Q: The target is a bacterial MIP18 family-like domain-containing protein.

Target sequence: MTDKNIDETKTIPSEEEIKNVLMAVEDPEIHINIIDLGLIYKIERDEINHQVSVDMTLTTPACPYGPQLLGQTHAILARLPNVKDVKINTVWSPKWDPRVHASESAQMMLGLI

Starting minibinder: SKAEELIKVLEKLIKVFDDEDFRYYLRKKIKDVKNGDMSEENIRDNLEYFKEVLKEKLKAMGLEAAELLHQ

Modelled complex:
Amino acid sequence: MTDKNIDETKTIPSEEEIKNVLMAVEDPEIHINIIDLGLIYKIERDEINHQVSVDMTLTTPACPYGPQLLGQTHAILARLPNVKDVKINTVWSPKWDPRVHASESAQMMLGLI
Amino acid sequence: SKAEELIKVLEKLIKVFDDEDFRYYLRKKIKDVKNGDMSEENIRDNLEYFKEVLKEKLKAMGLEAAELLHQ
């Protein structure tokens, strides 16, 4: 708790700033970031507790890169300024569907359009 | 309980994975489970997922050892 520079008079990063840093996290096989893939279902900001929570899914339940993605996502969010706590909820509903959840550019890269 | 089972699986994952970011995530997740910050359904789904992750990791570790011995 005291080993991180927290200025309680300052706000935590905005949802857009959080999304921008998450773009650095890529699926290591596909090389598409988790935002464009649509793996982040919800971002919650708690200004009172200086907490960031995300609902995150994986491309399949058997994704071999799940541990790496969960670790990278946690680490990048934990480095955000004025964030005391990070929660990552791994969720499976709704089922990930790239035609629904992935961005247009990601769908093009995946050969869906 | 399912919560206790999940904690035990997460503890085993910490022992077998070398990825420090994932290990840090696992330690934080254990704390969340102990604090009651997960629904019963979320606990059950995560237990199923992480049991499979552990199973596949142990299988990969055994396969790698067998390959090294074969050389």
């Amino acid at each position: 708790m005291t080993d991180k520079n927290i200025d309680e008079t300052k706000t935590i990063p905005s949802e857009e700033e959080i999304k921008n840093v998450l773009m650095a996290v890529e699926d290591p096989e596909i090389h598409i970031n988790i935002i464009d893939l649509g793996l982040i279902y919800k971002i919650e900001r708690d200004e009172i507790n200086h907490q960031v929570s995300v609902d995150m899914t994986l491309t399949t339940p058997a994704c071999p890169y799940g541990p790496q993605l969960l670790g990278q996502t946690h680490a990048i969010l934990a480095r955000l300024p004025n964030v005391k706590d990070v929660k990552i909820n791994t969720v499976w509903s709704p089922k990930w569907d790239p035609r629904v959840h992935a961005s247009e550019s990601a769908q093009m890269m995946l050969g869906l359009i | 309980s399912k919560a206790e089972e999940l904690i035990k699986v997460l503890e085993k994952l910490i022992k077998v994975f070398d990825d420090e970011d994932f290990r840090y995530y696992l330690r934080k997740k254990i704390k969340d489970v102990k604090n009651g910050d997960m629904s019963e359904e979320n606990i059950r789904d995560n237990l199923e997922y992480f049991k499979e992750v552990l199973k596949e990791k142990l299988k990969a570790m055994g396969l790698e050892a067998a390959e090294l011995l074969h050389q």

A: All structures and changes in binding here are predictions, not measurements.

Q: If we make p.Phe17Leu + p.Tyr24Met + p.Lys29Gln + p.Asp45Tyr in the binder, do we lose affinity?

A: Yes, predicted affinity falls sharply, so the starting design remains the baseline. Leu17 loses the contact Phe17 makes with target Pro67, Met24 only grazes target His74, and Gln29 drops the hydrogen bond to the backbone of target Ile88. Tyr45 still rests against target Trp92. New contacts elsewhere apparently cannot compensate, though no single swap can be blamed.

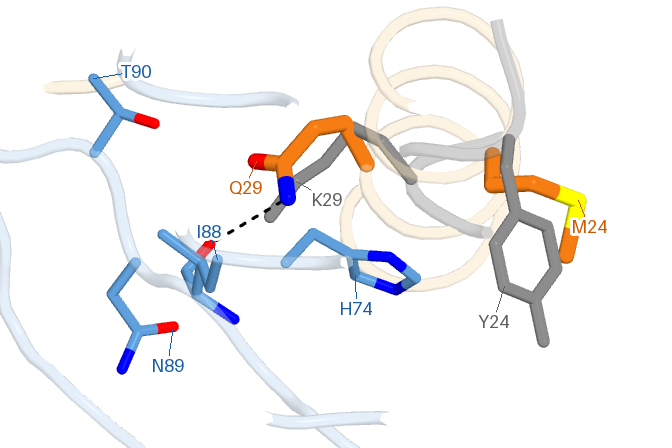
The p.Lys29Gln + p.Tyr24Met swaps, with old side chains gray, new ones orange, and target His74, Ile88, Asn89 and Thr90 blue. Dashes in these pictures mark polar contacts in a single prediction; only those that persist from model to model count as bonds in the text.

Q: Gain, loss or no change from p.Tyr24Glu + p.Lys28Tyr + p.Asn35Lys + p.Asp45Asn?

A: Essentially no predicted change, and the baseline stays. In helix 2, Tyr28 gives up lysine's salt bridge to target Asp85 but keeps the backbone hydrogen bond to target Val86 and packs against target His74, Val86 and Lys87, perhaps an even trade. Glu24 and Asn45 keep their predecessors' partners, while position 35 makes no lasting contact.

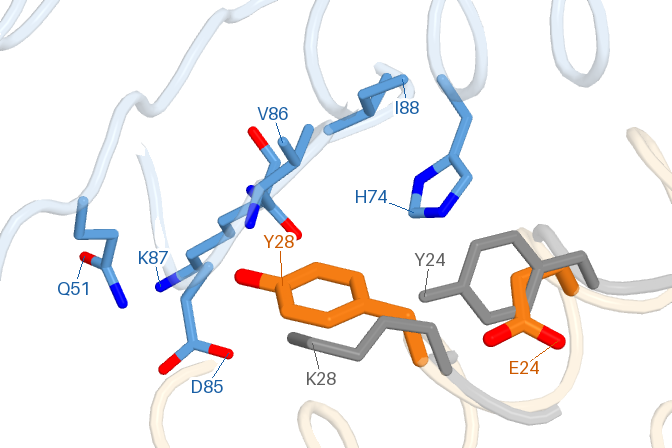
The p.Lys28Tyr + p.Tyr24Glu swaps beside target His74, Asp85, Val86 and Lys87.

Q: Is p.Asp37Glu + p.Asp45Gln harmful or helpful to the complex?

A: Neither; it is modelled as roughly neutral and is not kept. Glu37, in a binder loop, preserves the negative charge and the salt bridge to target Lys87. Gln45 lies against target Trp92 as aspartate does, suggesting that this contact needs no charge.

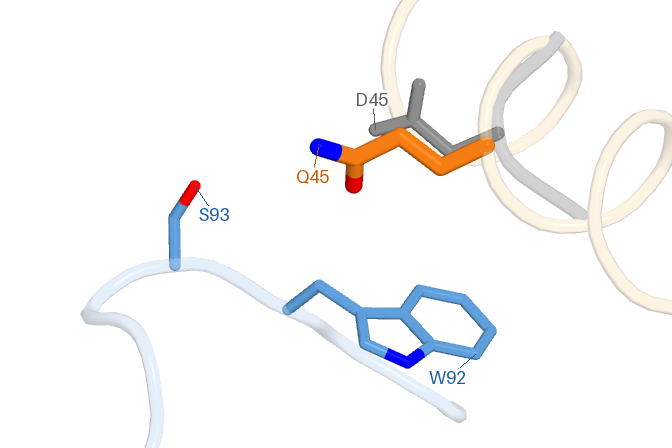
The p.Asp45Gln swap beside target Trp92 and Ser93.

Q: Do we lose affinity with p.Asp21Ile + p.Tyr24Asn + p.Lys28Phe + p.Val53Leu?

A: Yes, computed affinity drops steeply. Ile21 keeps target Gly71 but loses Ala75, Asn24 hardly reaches target His74, and Phe28 trades lysine's polar bonds for contact with that histidine. Binder Tyr25 also loses its hydrogen bond to target Thr90. Although Leu53 gains packing against target Pro67, helix 2 seems less well seated.

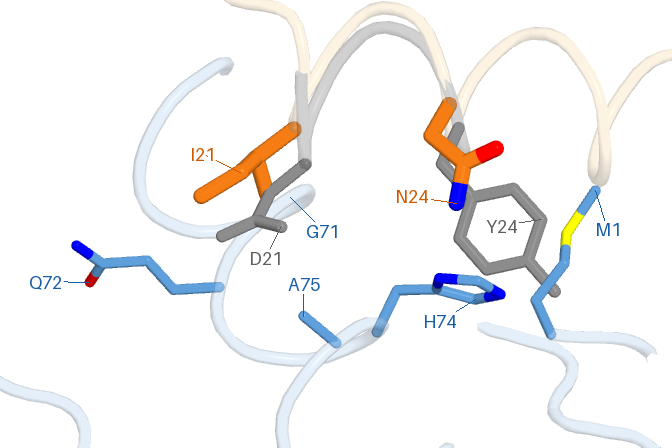
The p.Asp21Ile + p.Tyr24Asn swaps near target Gly71, Gln72, His74 and Ala75.

Q: Gain, loss or no change from p.Lys28Val + p.Asp32Glu?

A: No real change is predicted, so the baseline holds. The short Val28 loses the bonds to target Asp85 and Val86. Glu32 settles against target Lys87, whose salt bridge with binder Asp37 disappears. Either those bonds matter little or the new contact offsets their loss.

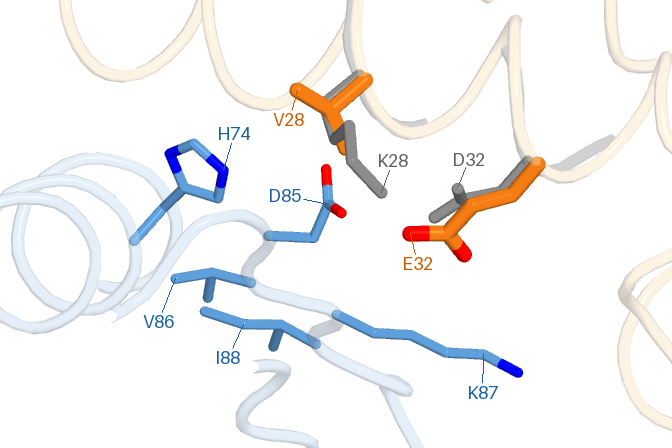
The p.Lys28Val + p.Asp32Glu swaps with target His74, Asp85, Val86 and Lys87.

Q: Does p.Phe22Ile + p.Asp37Pro + p.Asn42Ala + p.Asn46Arg harm or help the complex?

A: It does severe harm in the prediction. This candidate cannot be placed reliably on the target, so its contacts are unknown. In the baseline, Phe22 covers target Pro67 and Leu70, Asp37 pairs with target Lys87, and Asn46 bonds to the backbone of target Thr90. Disturbing any of these could contribute.

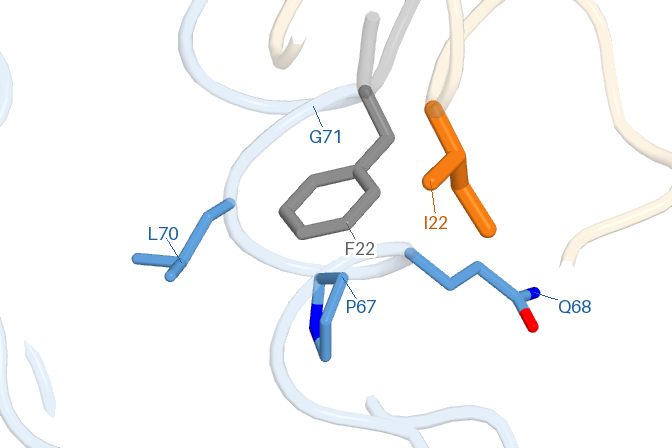
The p.Phe22Ile swap with target Pro67, Gln68, Leu70 and Gly71.

Q: If we make p.Asp21Phe + p.Tyr24Asp + p.Asn46Gln + p.Phe50Leu, does affinity fall?

A: Yes, a large fall is expected. Phe21 and Gln46 preserve the earlier contacts, but Asp24 only brushes target His74, and Leu50 in helix 3 loses phenylalanine's hold on target Leu70. Binder Tyr25 loses its bond to target Thr90, and packing on target Pro61 and Trp92 thins. The smaller residue at 50 may underfill the hydrophobic patch, but its effect is not isolated.

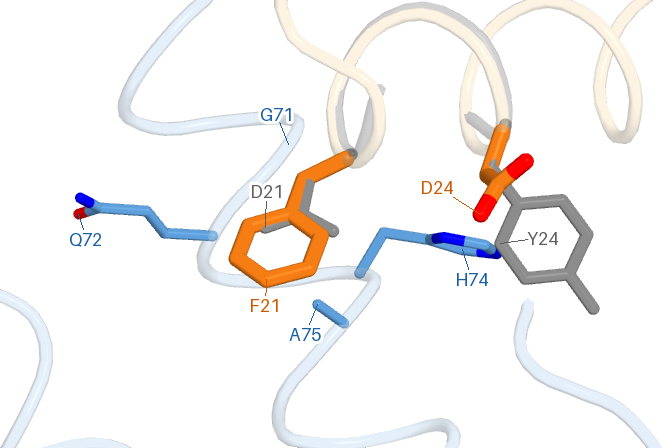
The p.Asp21Phe + p.Tyr24Asp swaps near target Gly71, Gln72, His74 and Ala75.

Q: Gain, loss or no change from p.Phe22Leu + p.Tyr24His + p.Lys29Phe + p.Asp32Asn?

A: A heavy predicted loss, with no trustworthy bound arrangement to explain it. Phenylalanine at 29 cannot replace lysine's side-chain hydrogen bond to target Ile88. Binder Phe22 is also replaced again, hinting that its ring matters against target Pro67 and Leu70, though both candidates carry other swaps.

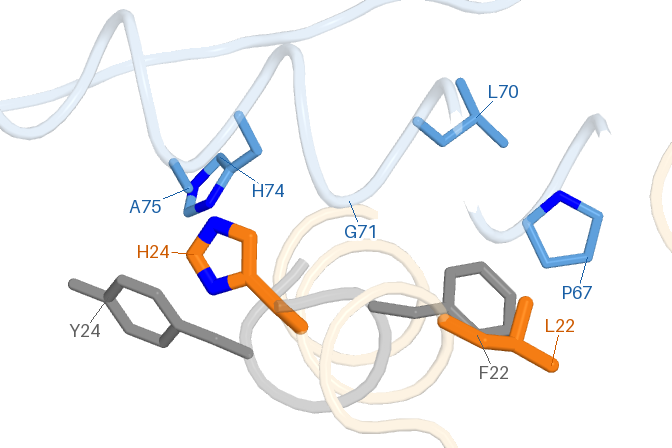
The p.Phe22Leu + p.Tyr24His swaps overlaid on the earlier design's pose, with target Pro67, Leu70 and His74.

Q: Is p.Tyr24Gly + p.Glu52Gln harmful or helpful?

A: Helpful by prediction, and this candidate becomes the baseline. Gly24 gives up most of the contact with target His74, Gln52 comes just within reach of target Ala62, and binder Asp37 loses its salt bridge. These contacts don't explain the gain, but the ring at 24 appears dispensable.

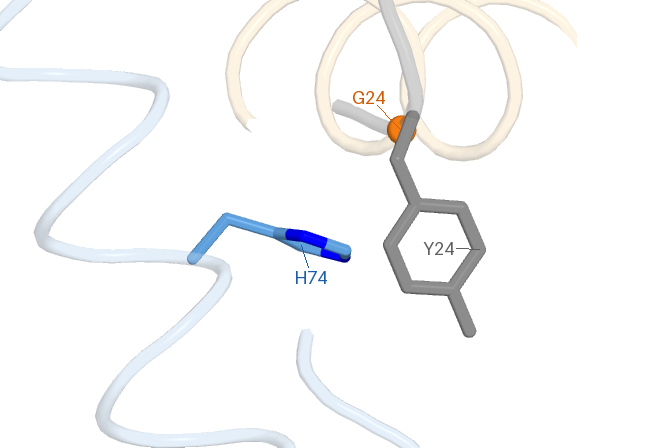
The p.Tyr24Gly swap beside target His74.

Q: If we add p.Asn42Gln + p.Glu56Arg, do we lose affinity?

A: No, we gain predicted affinity, and both helix 3 swaps carry forward. Where Glu56 has no stable contact, Arg56 bonds to the backbone of target Pro61 and packs against target Ala62. Arginine is long and, unlike glutamate, can donate hydrogen bonds to a backbone carbonyl. Gln42 loses the bond Asn42 makes to target Thr90 in the previous baseline, so Arg56 is the likelier contributor, although the two are not separated.

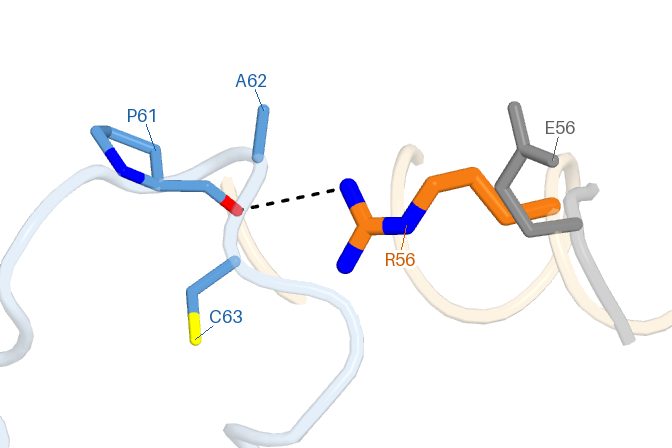
The p.Glu56Arg swap with target Pro61, Ala62 and Cys63.

Q: Gain, loss or no change from p.Gly24Glu + p.Lys29Gln + p.Lys34Arg + p.Asp45Gln?

A: A computed gain, and all four join the baseline. Gln45 packs against target Trp92, which Asp45 by now only skims, while binder Gln42 gains contact with target Asn89 and a bond to the backbone of target Thr90. Gln29 gives up the bond to target Ile88. Glu24 scarcely meets the target and Arg34 stays clear, though glutamate may steady helix 2 better than glycine. The credit belongs to the group.

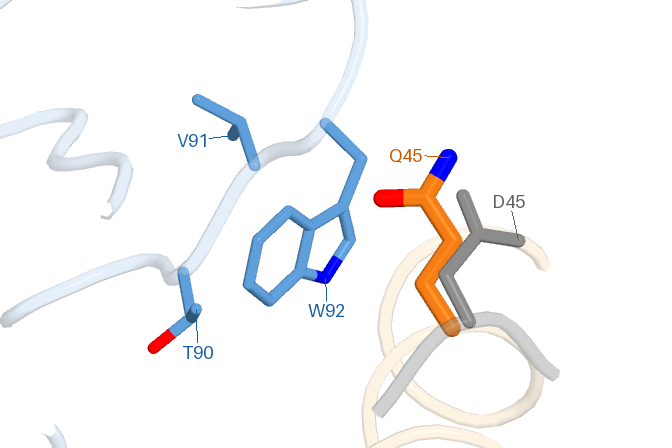
The p.Asp45Gln swap with target Thr90, Val91 and Trp92.

Q: Is p.Gln42Met + p.Val53Ala harmful or helpful to the complex?

A: Harmful, as modelled, so neither is kept. Met42 still lies against target Asn89 but lacks the amide that bonds to target Thr90, and binder Asn46 bonds to that backbone instead. Ala53 loses valine's faint touch on target Pro67. Either change could account for the decline.

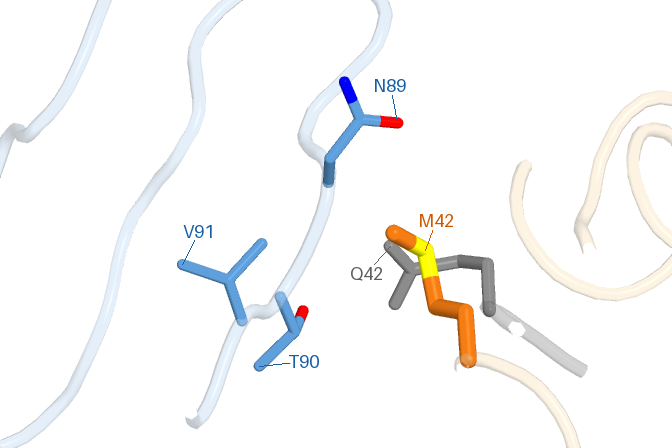
The p.Gln42Met swap beside target Asn89, Thr90 and Val91.

Q: Does p.Asp19Pro + p.Asp21His + p.Lys28Val + p.Arg56His cost us affinity?

A: Yes, the predicted cost is large. His56 loses arginine's grip on target Pro61 and Ala62, Val28 exchanges lysine's polar bonds for packing on target Lys87, and binder Gln42 loses its contacts. His21 keeps target Gly71 and Ala75, while Pro19 forfeits only a marginal touch. Since Val28 is tolerated in an earlier candidate, position 56 is a stronger suspect, though unproven.

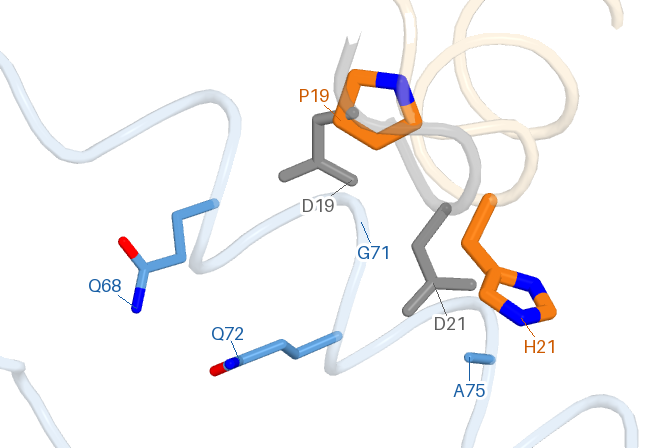
The p.Asp21His + p.Asp19Pro swaps near target Gln68, Gly71, Gln72 and Ala75.

Q: Gain, loss or no change from p.Asp32Glu + p.Arg56Val?

A: A predicted loss. Glu32 packs against target Lys87, but Val56, short and without a side-chain donor, lets go of target Pro61 and Ala62. Binder Gln42 also slips off target Asn89. Glu32 appears earlier in a neutral candidate, so the evidence again points toward the value of Arg56.

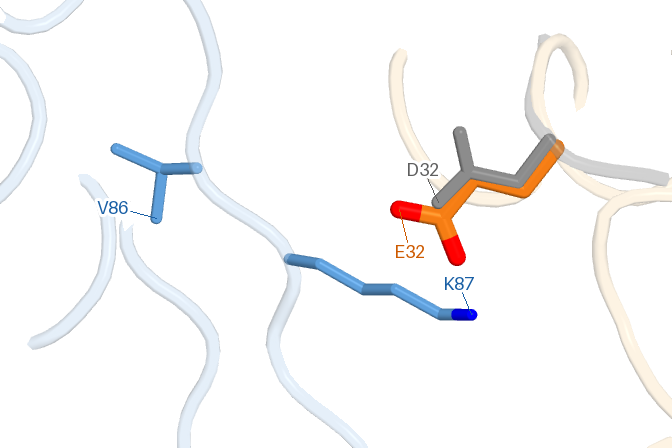
The p.Asp32Glu swap beside target Val86 and Lys87.

Q: Does p.Lys28Glu + p.Gln45Leu harm or help?

A: It harms the modelled complex. Glu28 touches target His74 but puts a negative charge near target Asp85, probably turning attraction into repulsion, even though binder Lys31 now pairs with that aspartate. Leu45 stays on target Trp92. Binder Gln42 and Phe50 lose their contacts too, so charge may be only part of the cause.

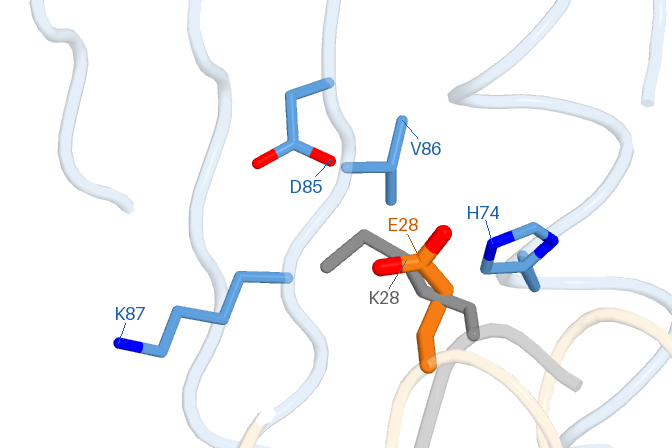
The p.Lys28Glu swap with target His74, Asp85, Val86 and Lys87.

Q: If we make p.Asp19Trp + p.Asn46Asp, do we lose affinity?

A: Yes, expected affinity falls a long way, and no dependable pose emerges. In the baseline, Asp19 only grazes target Gln68 and Asn46 only grazes target Thr90, so lost contacts explain little. Bulk in the binder's loop or a negative charge near the target's backbone might interfere.

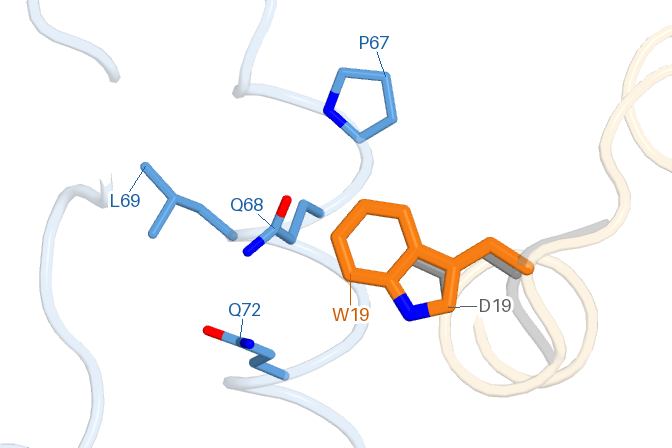
The p.Asp19Trp swap overlaid on the earlier design's pose, with target Pro67, Gln68, Leu69 and Gln72.

Q: Which design comes out best overall?

A: The current baseline, which carries p.Tyr24Glu + p.Lys29Gln + p.Lys34Arg + p.Asn42Gln + p.Asp45Gln + p.Glu52Gln + p.Glu56Arg. It is predicted to be far better than the start, with a confidently modelled interface.

Its sequence is: SKAEELIKVLEKLIKVFDDEDFREYLRKQIKDVRNGDMSEEQIRQNLEYFKQVLKRKLKAMGLEAAELLHQ

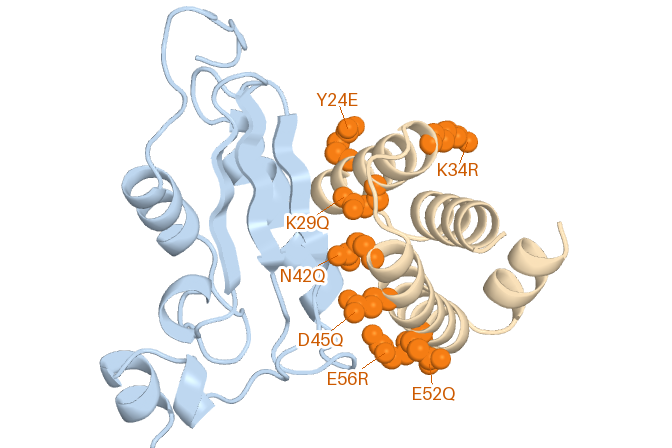
The whole final complex, with the target pale blue, the binder pale orange and side chains that differ from the start as orange spheres.

Q: What does this target want from a binder?

A: The predictions favor an aromatic center: binder Phe17, Phe22 and Phe50 over the target helix at Pro67 and Leu70, Tyr25 against target Leu70, His74 and Ile88 with a bond to target Thr90, and Tyr49 against target Leu58, Pro61 and Trp92. The phenylalanines change only alongside other swaps, and the case for the tyrosines rests on contacts alone.

Around that center, they favor long polar side chains: arginine at 56 reaching the backbone of target Pro61, glutamine at 42 reaching that of target Thr90, and glutamine at 45 lying on target Trp92. Binder Asp21 stays against target Gly71 and Ala75, and Asp37 by target Lys87. Lysine at 28 suits target Asp85, although tyrosine or valine can be tolerated, and position 24 needs no ring.

They disfavor combinations that shrink those phenylalanines, remove Arg56, replace Asp21 or Asn46, strip the amide from position 42, or put an acid at 28.